The target is a FabA/FabZ beta-hydroxyacyl-(acyl-carrier-protein) dehydratase from Desulfuromonadales.

Target sequence: MSRIKAEIQQCMSGPERDGATIGARFRFPAGFIGFQGHFPGNSVLAGACQIQCALTAMEKGLGKAVALREIVLAKFVAPVLPEQEITCLVSDCADTPGEWLCRARITRGDERVAELRLRVCLVDEAEGRRDP

Starting minibinder: MSELEKIEKFKRDIIAKIRKKLKEAGGKEPLTPEEEQRLLSYLLPALELNDGDIKMKVEIILPANEGKLYRFTIEIEFKKGELKTKVDVSEEN

Folding the sequences together gives this model.
């Protein structure tokens, strides 16, 4: 189903967790499917891929699967082009019963790229079961 | 009817709403093809990230002429197989 998720994971460095903050870096080659999306010739990284970067950083930093429940806000400020490294910082995960509200900031160097407020739930206990 | 035809219809419908709101906000410049592609690339997460109901609010900042910035605010709700969108455009500065 999520072939783009697998490719995003392959392009990730990290994550590193520092307290309540999870950081990860991503760099996508020109042939990455997220530049093609549904629009031939589009060289800008799709919003879905940027949101998936944050979700993947959460999953790997927490060691648990997450499911997206709501995009409370996705603010896209600057485009991401092929081969540009971006940093995704996930923080301020306010804990509510069964759901988390998290902030994610995506930057390229010192430049703001995107600001995200995501409502997610952890699915490891309900779906993943105790593996091995 | 192909899945590609459904996506193309969504793209036309959302761009038409954006153009209407831009004109109502006093916008004198039409969107360039590049600007349209950028807007669409940010808006399709609802169609690709979720097999069920979802609600989202997207803000996109694009440069306009003469140093102005446009702020596109798009609310998207996918519920029970129905896609609803609301678009607003305002000057950021």
């Amino acid at each position: 189903m999520s072939r783009i998720k697998a490719e995003i994971q392959q392009c990730m460095s990290g994550p590193e967790r520092d307290g309540a903050t999870i950081g990860a870096r991503f760099r996508f080659p020109a042939g990455f499917i997220g530049f093609q999306g549904h629009f031939p010739g589009n060289s800008v990284l799709a919003g879905a891929c940027q949101i998936q970067c944050a979700l993947t950083a959460m999953e790997k930093g927490l060691g648990k699967a997450v499911a997206l429940r709501e995009i409370v806000l996705a603010k896209f400020v600057a485009p991401v082009l092929p081969e540009q490294e971006i940093t995704c910082l996930v923080s301020d995960c306010a804990d509510t019963p069964g759901e988390w509200l998290c902030r994610a900031r995506i930057t390229r160097g010192d430049e703001r790229v995107a600001e995200l407020r995501l409502r997610v739930c952890l699915v490891d206990e309900a779906e993943g079961r105790r593996d091995p | 009817m192909s899945e590609l035809e459904k996506i193309e219809k969504f793209k036309r419908d959302i761009i038409a709403k954006i153009r209407k709101k831009l004109k109502e906000a006093g916008g004198k410049e039409p969107l360039t093809p590049e600007e349209e592609q950028r807007l669409l690339s940010y808006l399709l997460p609802a169609l690709e990230l979720n097999d069920g109901d979802i609600k989202m609010k997207v803000e996109i900042i694009l440069p306009a002429n003469e140093g102005k910035l446009y702020r596109f605010t798009i609310e998207i709700e996918f519920k029970k197989g129905e896609l609803k969108t609301k678009v607003d455009v305002s000057e950021e500065n």

All structures and outcomes here are computed, and none has been tested by experiment.

What happens when the starting binder takes the changes I60M and E92P?

Result: Predicted binding is greatly reduced. Met60, in the binder's first strand, only grazes target Phe76, as Ile60 does, and loop position 92 makes no lasting contact either way. However, binder Glu59 loses its packing on target Leu73, and binder Ile61 loses both its packing on Lys75 and its backbone hydrogen bond to Phe76. This suggests a loosened pairing between binder and target strands. The starting design remains the reference.

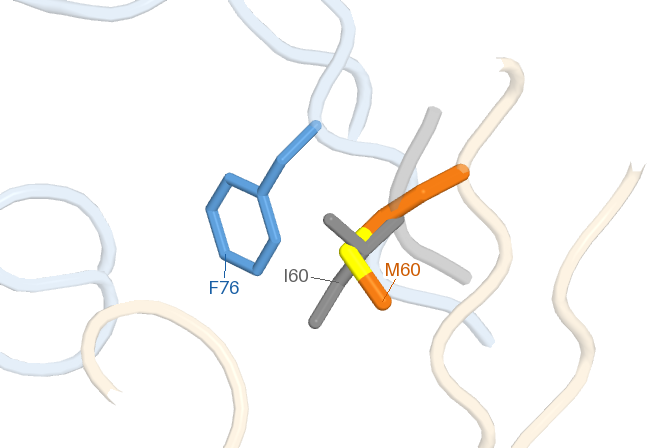
I60M beside target Phe76, with the old side chain gray, the new one orange and the target's residues blue. Dashes in these pictures mark polar contacts in a single prediction; the discussion ignores those that don't recur across predictions.

How does a candidate with K11M and K55A fare?

Result: Predicted binding is reduced. Position 11, in the first helix, has no stable target contact before or after. Ala55 keeps the first strand's backbone hydrogen bond to target Ile71, and binder Gln37 gains packing on Phe39. These contacts do not explain the decline.

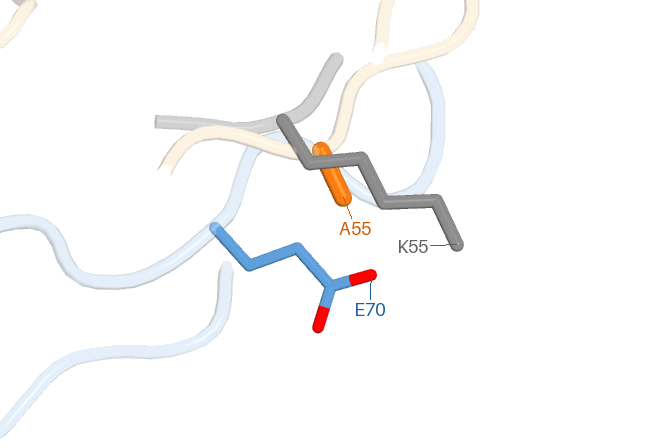
K55A with target Glu70.

What about two neighbors in the first strand, M56F and K57N?

Result: The candidate shows a large reduction in predicted binding. Phe56 rests on target Ile71 as methionine does. Asn57 keeps the backbone hydrogen bonds to Ile71 and Ala74 and adds a bond to the Val72 backbone, but gives up lysine's packing on Leu73. Binder Arg71 also ends up near the similarly charged target Lys75. Losing lysine's long hydrocarbon stem may matter, though the rigid ring at 56 could too.

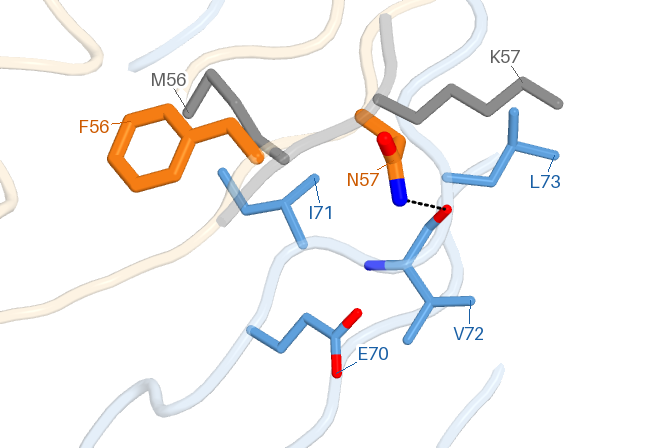
K57N and M56F with target Glu70, Ile71, Val72 and Leu73.

What do R38F and P45I do in the binder's second helix?

Result: They reduce predicted binding. Phe38 lies against target Val44 and Pro79, which arginine only brushes. Ile45 keeps proline's contacts with Gly47, Ala48 and Ile51 and also reaches Phe76. The added hydrophobic contact looks helpful and leaves the outcome unexplained.

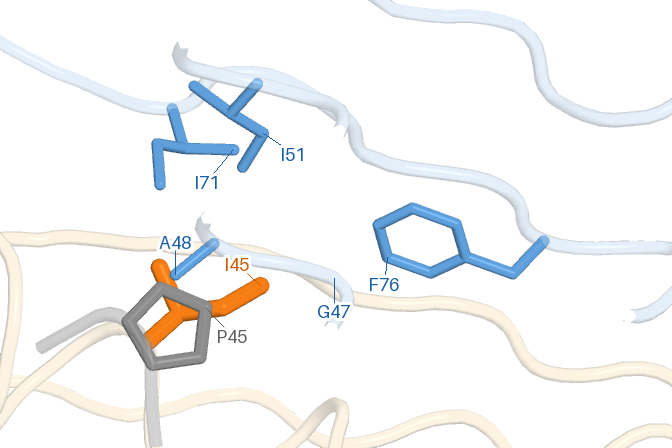
P45I with target Gly47, Ala48, Ile51, Ile71 and Phe76.

How does the binder respond to S41M and M56L?

Result: Predicted binding is sharply reduced, and the complex cannot be modelled reliably. In the reference, Ser41 in the second helix forms a backbone hydrogen bond with target Gly47, while Met56 leans on Ile71. So close an approach between backbones may leave little room for methionine at 41, although M56L could contribute.

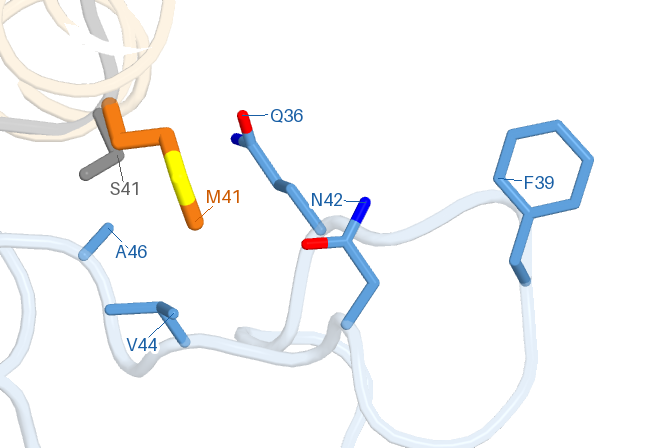
S41M with target Gln36, Phe39, Asn42, Val44 and Ala46.

And if the changes are S41F and K55E?

Result: Again predicted binding is greatly reduced, with no dependable placement of the binder. A bulky ring might obstruct Ser41's approach to target Gly47. Meanwhile, K55E reverses the charge of a residue bonded to the backbone of target Ile71, next to the acidic Glu70. Either could be responsible.

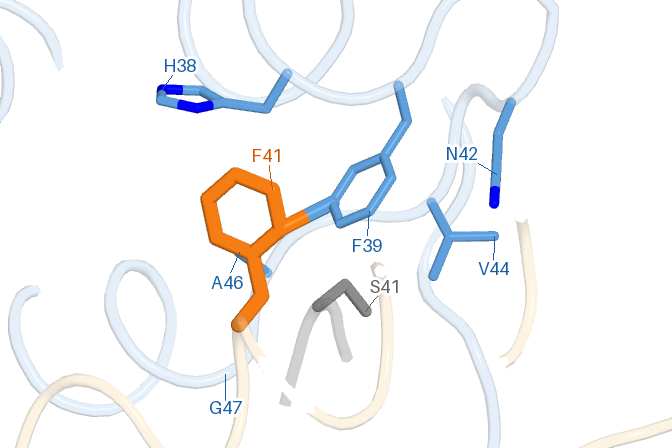
S41F with target His38, Phe39, Asn42, Val44, Ala46 and Gly47.

What comes of pairing P45I with K57R?

Result: Predicted binding is improved. Ile45 again adds target Phe76 to its contacts with Gly47, Ala48 and Ile51, plausibly filling this hydrophobic patch better than proline. Arg57 has a long stem like lysine and preserves both the Leu73 packing and the backbone bonds. Binder Arg71 sits near target Lys75 here too, so that proximity seems tolerable. Since P45I also appears in a weaker candidate, it cannot take sole credit. Both changes are carried forward in the new reference.

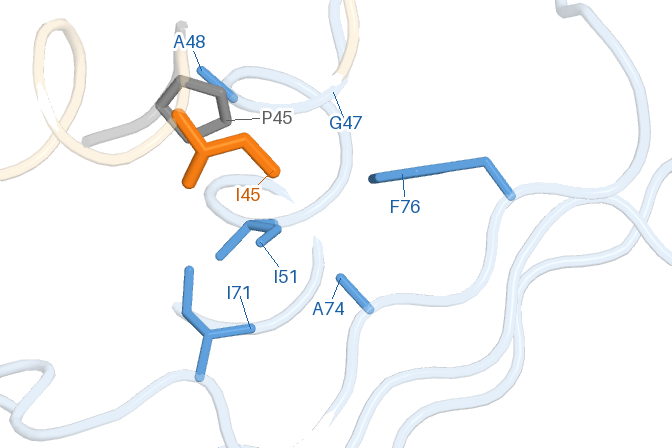
P45I with target Gly47, Ala48, Ile51, Ile71, Ala74 and Phe76.

How does this reference take D51G and E59W?

Result: A large reduction in predicted binding follows, and the binder's position becomes uncertain. Asp51 is a loop residue with no regular target contact. Glu59, by contrast, lies against target Leu73 and Lys75 and bonds to the backbone of Ala74 and Phe76. Tryptophan may be too bulky there, or glycine may make the loop too flexible.

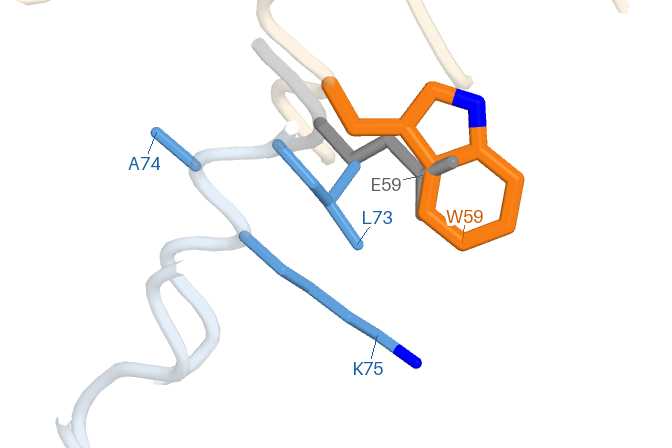
E59W with target Leu73, Ala74 and Lys75.

What if R57F and R71W turn two binder arginines into aromatic residues?

Result: Predicted binding is strongly reduced. Phe57 retains the backbone bonds and the contact with target Leu73. Trp71, in the second strand, removes a positive charge near target Lys75 and only skims that residue. The contacts offer no clear cause, but keeping the Leu73 contact is evidently not enough.

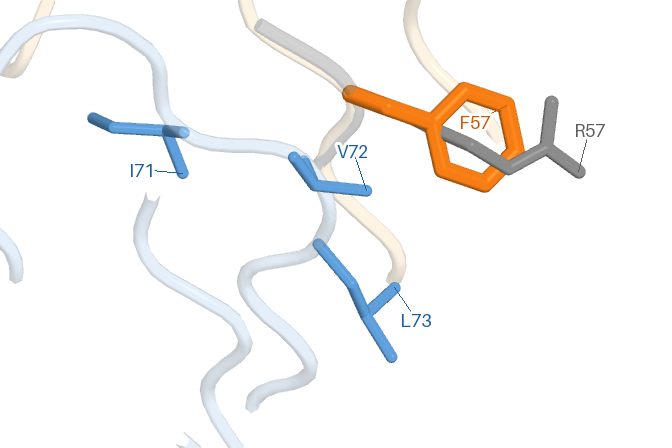
R57F with target Ile71, Val72 and Leu73.

Where do Y42E and E59K lead?

Result: They greatly reduce predicted binding and yield no trustworthy model of the complex. In the reference, Tyr42 in the second helix packs against target Phe76, so glutamate would put a charge against a hydrophobic ring. Lys59 would bring a positive charge beside target Lys75. Both are plausible penalties.

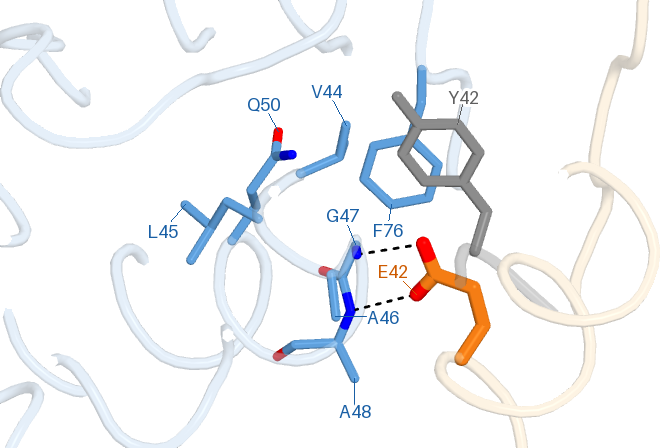
Y42E with target Val44, Leu45, Ala46, Gly47, Ala48, Gln50 and Phe76.

What is the effect of P30N and N65K?

Result: This pair improves predicted binding. Neither position 30, in a loop, nor position 65, in the first strand, contacts the target consistently before or after. Elsewhere, binder Leu49 gains packing on target Met1, and binder Glu92 forms a salt bridge with Lys75. The benefit is probably indirect, perhaps a shift in how the binder settles. Both changes join P45I and K57R in the reference.

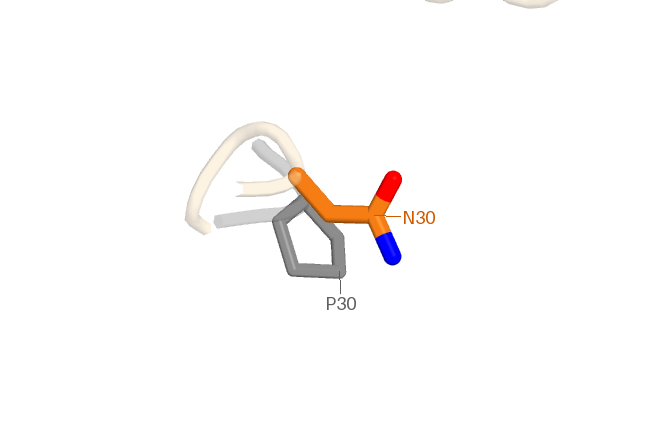
P30N, with no target residue near enough to be drawn.

How do S41Q and P63K compare with that reference?

Result: Predicted binding is markedly reduced. Ser41 touches target Phe39 as well as bonding to Gly47, and Gln41 trades both for packing on Val44 and Ala46. Position 63, in the first strand, stays out of steady contact. The binder's Leu49 contact and Glu92 salt bridge also disappear, which suggests that it has shifted.

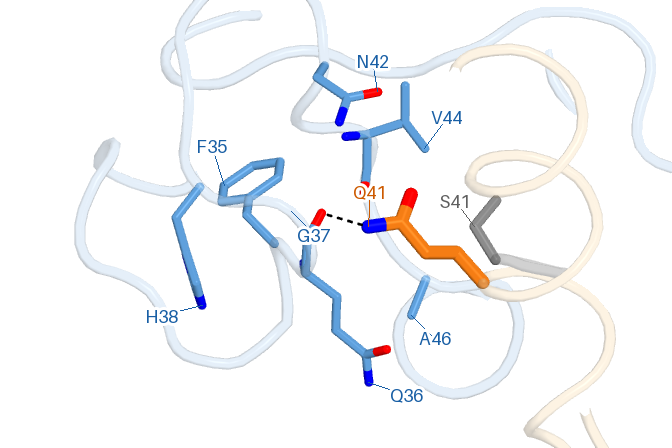
S41Q with target Phe35, Gln36, Gly37, His38, Asn42, Val44 and Ala46.

What if S41Q comes with L43T instead?

Result: Predicted binding is reduced relative to the reference, though less severely. Gln41 meets target Phe39 and Ala46 but again lacks the Gly47 bond. Position 43, in the same helix, has no lasting target contact as either residue. Binder Leu40 leaves Phe39 and Tyr42 gains contact with Gly47, consistent with a displaced helix.

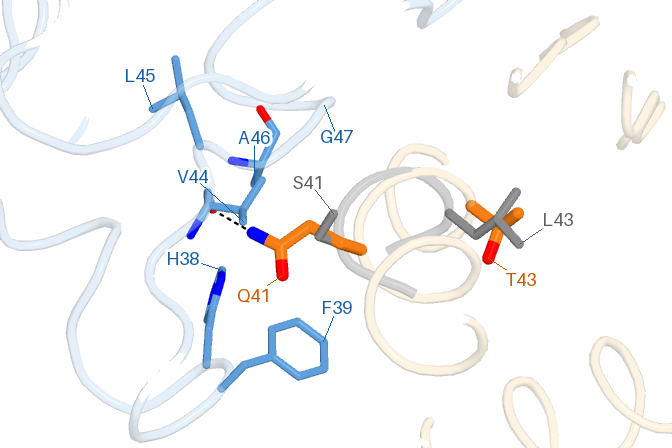
S41Q and L43T with target His38, Phe39, Val44, Leu45, Ala46 and Gly47.

And S41Q together with L44S?

Result: Here the reduction in predicted binding is large. Gln41 bonds to the backbone of target Gln36 and touches Val44, once more without the Gly47 bond. Leu44 packs on target His38, whereas the small, polar Ser44 merely brushes Ala48. Binder Glu48 also loses its contact with target Ala48. The recurring loss of the Gly47 bond points to glutamine as a poor fit, and losing leucine may add to the cost.

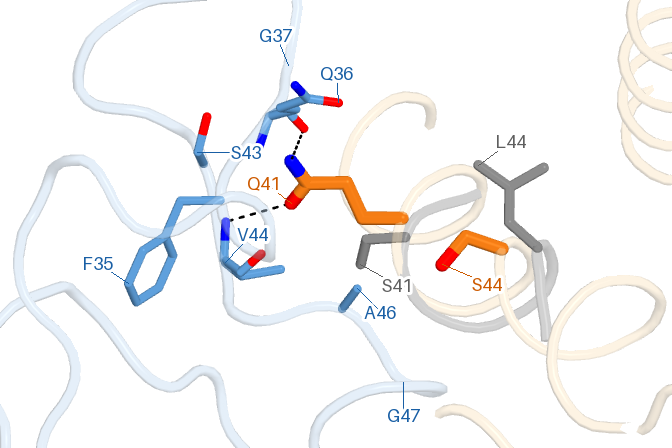
S41Q and L44S with target Phe35, Gln36, Gly37, Ser43, Val44, Ala46 and Gly47.

What does a candidate carrying S41Y and R57F do?

Result: Its predicted binding is greatly reduced, and no convincing arrangement of the two proteins emerges. Tyrosine may crowd the spot where Ser41 meets target Phe39 and Gly47. Phenylalanine replaces the flexible Arg57 over target Leu73, as in an earlier weak candidate, so both changes are suspect.

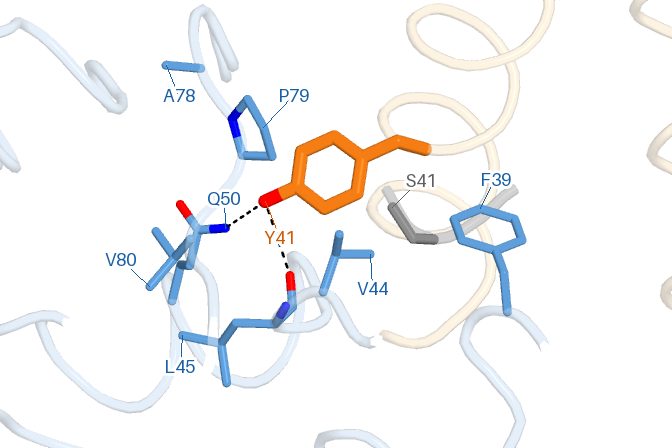
S41Y with target Phe39, Val44, Leu45, Gln50, Ala78, Pro79 and Val80.

How do L44I and V58E play out?

Result: Predicted binding is steeply reduced, and the modelled complex is unreliable. L44I keeps a hydrophobic residue at the contact with target His38 but changes its branching. V58E puts a charge where the binder's first strand presses on target Phe76. Burying that charge seems the likelier problem, though the two changes are not tested separately.

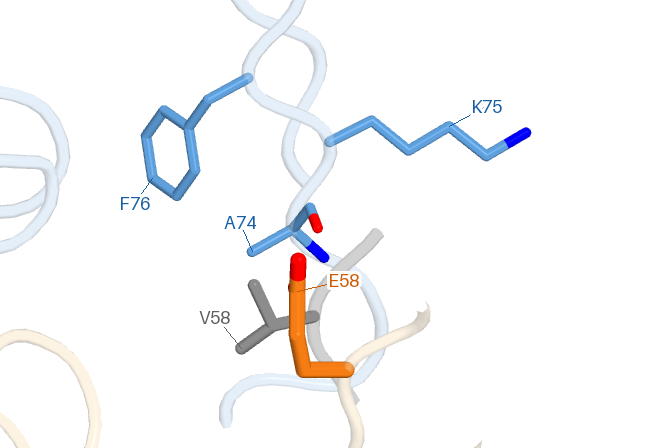
V58E with target Ala74, Lys75 and Phe76.

What follows from E59D and I60Y?

Result: The changes greatly reduce predicted binding, leaving the binder without a well-defined position. Aspartate keeps the charge of Glu59 but has less reach across target Leu73 and Lys75, and it generally suits strands poorly. Tyrosine enlarges Ile60, which has only a glancing contact with target Phe76. Either might disturb the strand pairing, and the reference stays as it is.

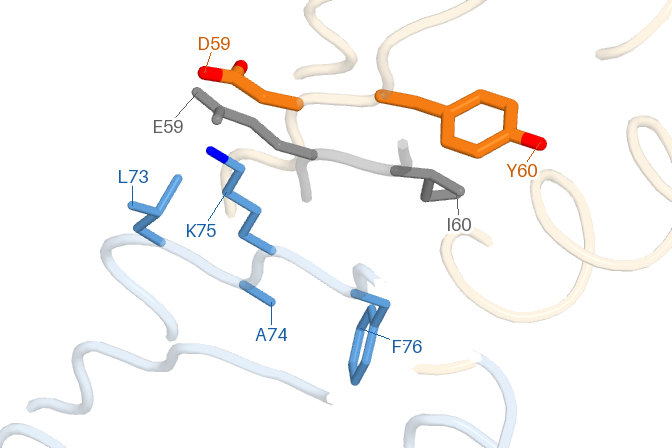
E59D and I60Y with target Leu73, Ala74, Lys75 and Phe76.

The best design overall carries P30N, P45I, K57R and N65K. Its predicted binding is improved over the start, and its interface is modelled with confidence.

Final sequence: MSELEKIEKFKRDIIAKIRKKLKEAGGKENLTPEEEQRLLSYLLIALELNDGDIKMRVEIILPAKEGKLYRFTIEIEFKKGELKTKVDVSEEN

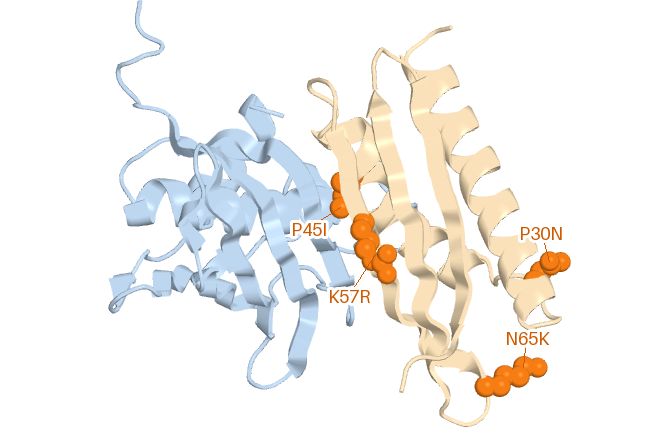
The whole final complex, with the target pale blue, the binder pale orange and the side chains that differ from the start as orange spheres.

Against this target, the predictions favor a binder strand that pairs with the backbone of Ile71, Ala74 and Phe76, using binder positions 55, 57, 59 and 61. Along it, they favor hydrophobic residues at 56, 58 and 61, a long, flexible residue such as arginine at 57, and glutamate at 59 beside target Lys75. Binder Glu92 gives that lysine a further acidic partner.

On the binder's second helix, the predictions favor a small serine at 41, close to target Gly47. Tyr42, Ile45 and Leu49 cover the hydrophobic surface formed by target Ala48, Ile51 and Phe76, while Leu40 and Leu44 meet Phe39 and His38.

The changes to avoid appear to be larger residues at binder position 41, charges facing target Phe76, aromatic residues at 57 and replacements at 59 or 60. Because every candidate combines two changes, these preferences remain inferences. Extra contacts alone do not guarantee better predicted binding, and positions away from the interface can still affect it.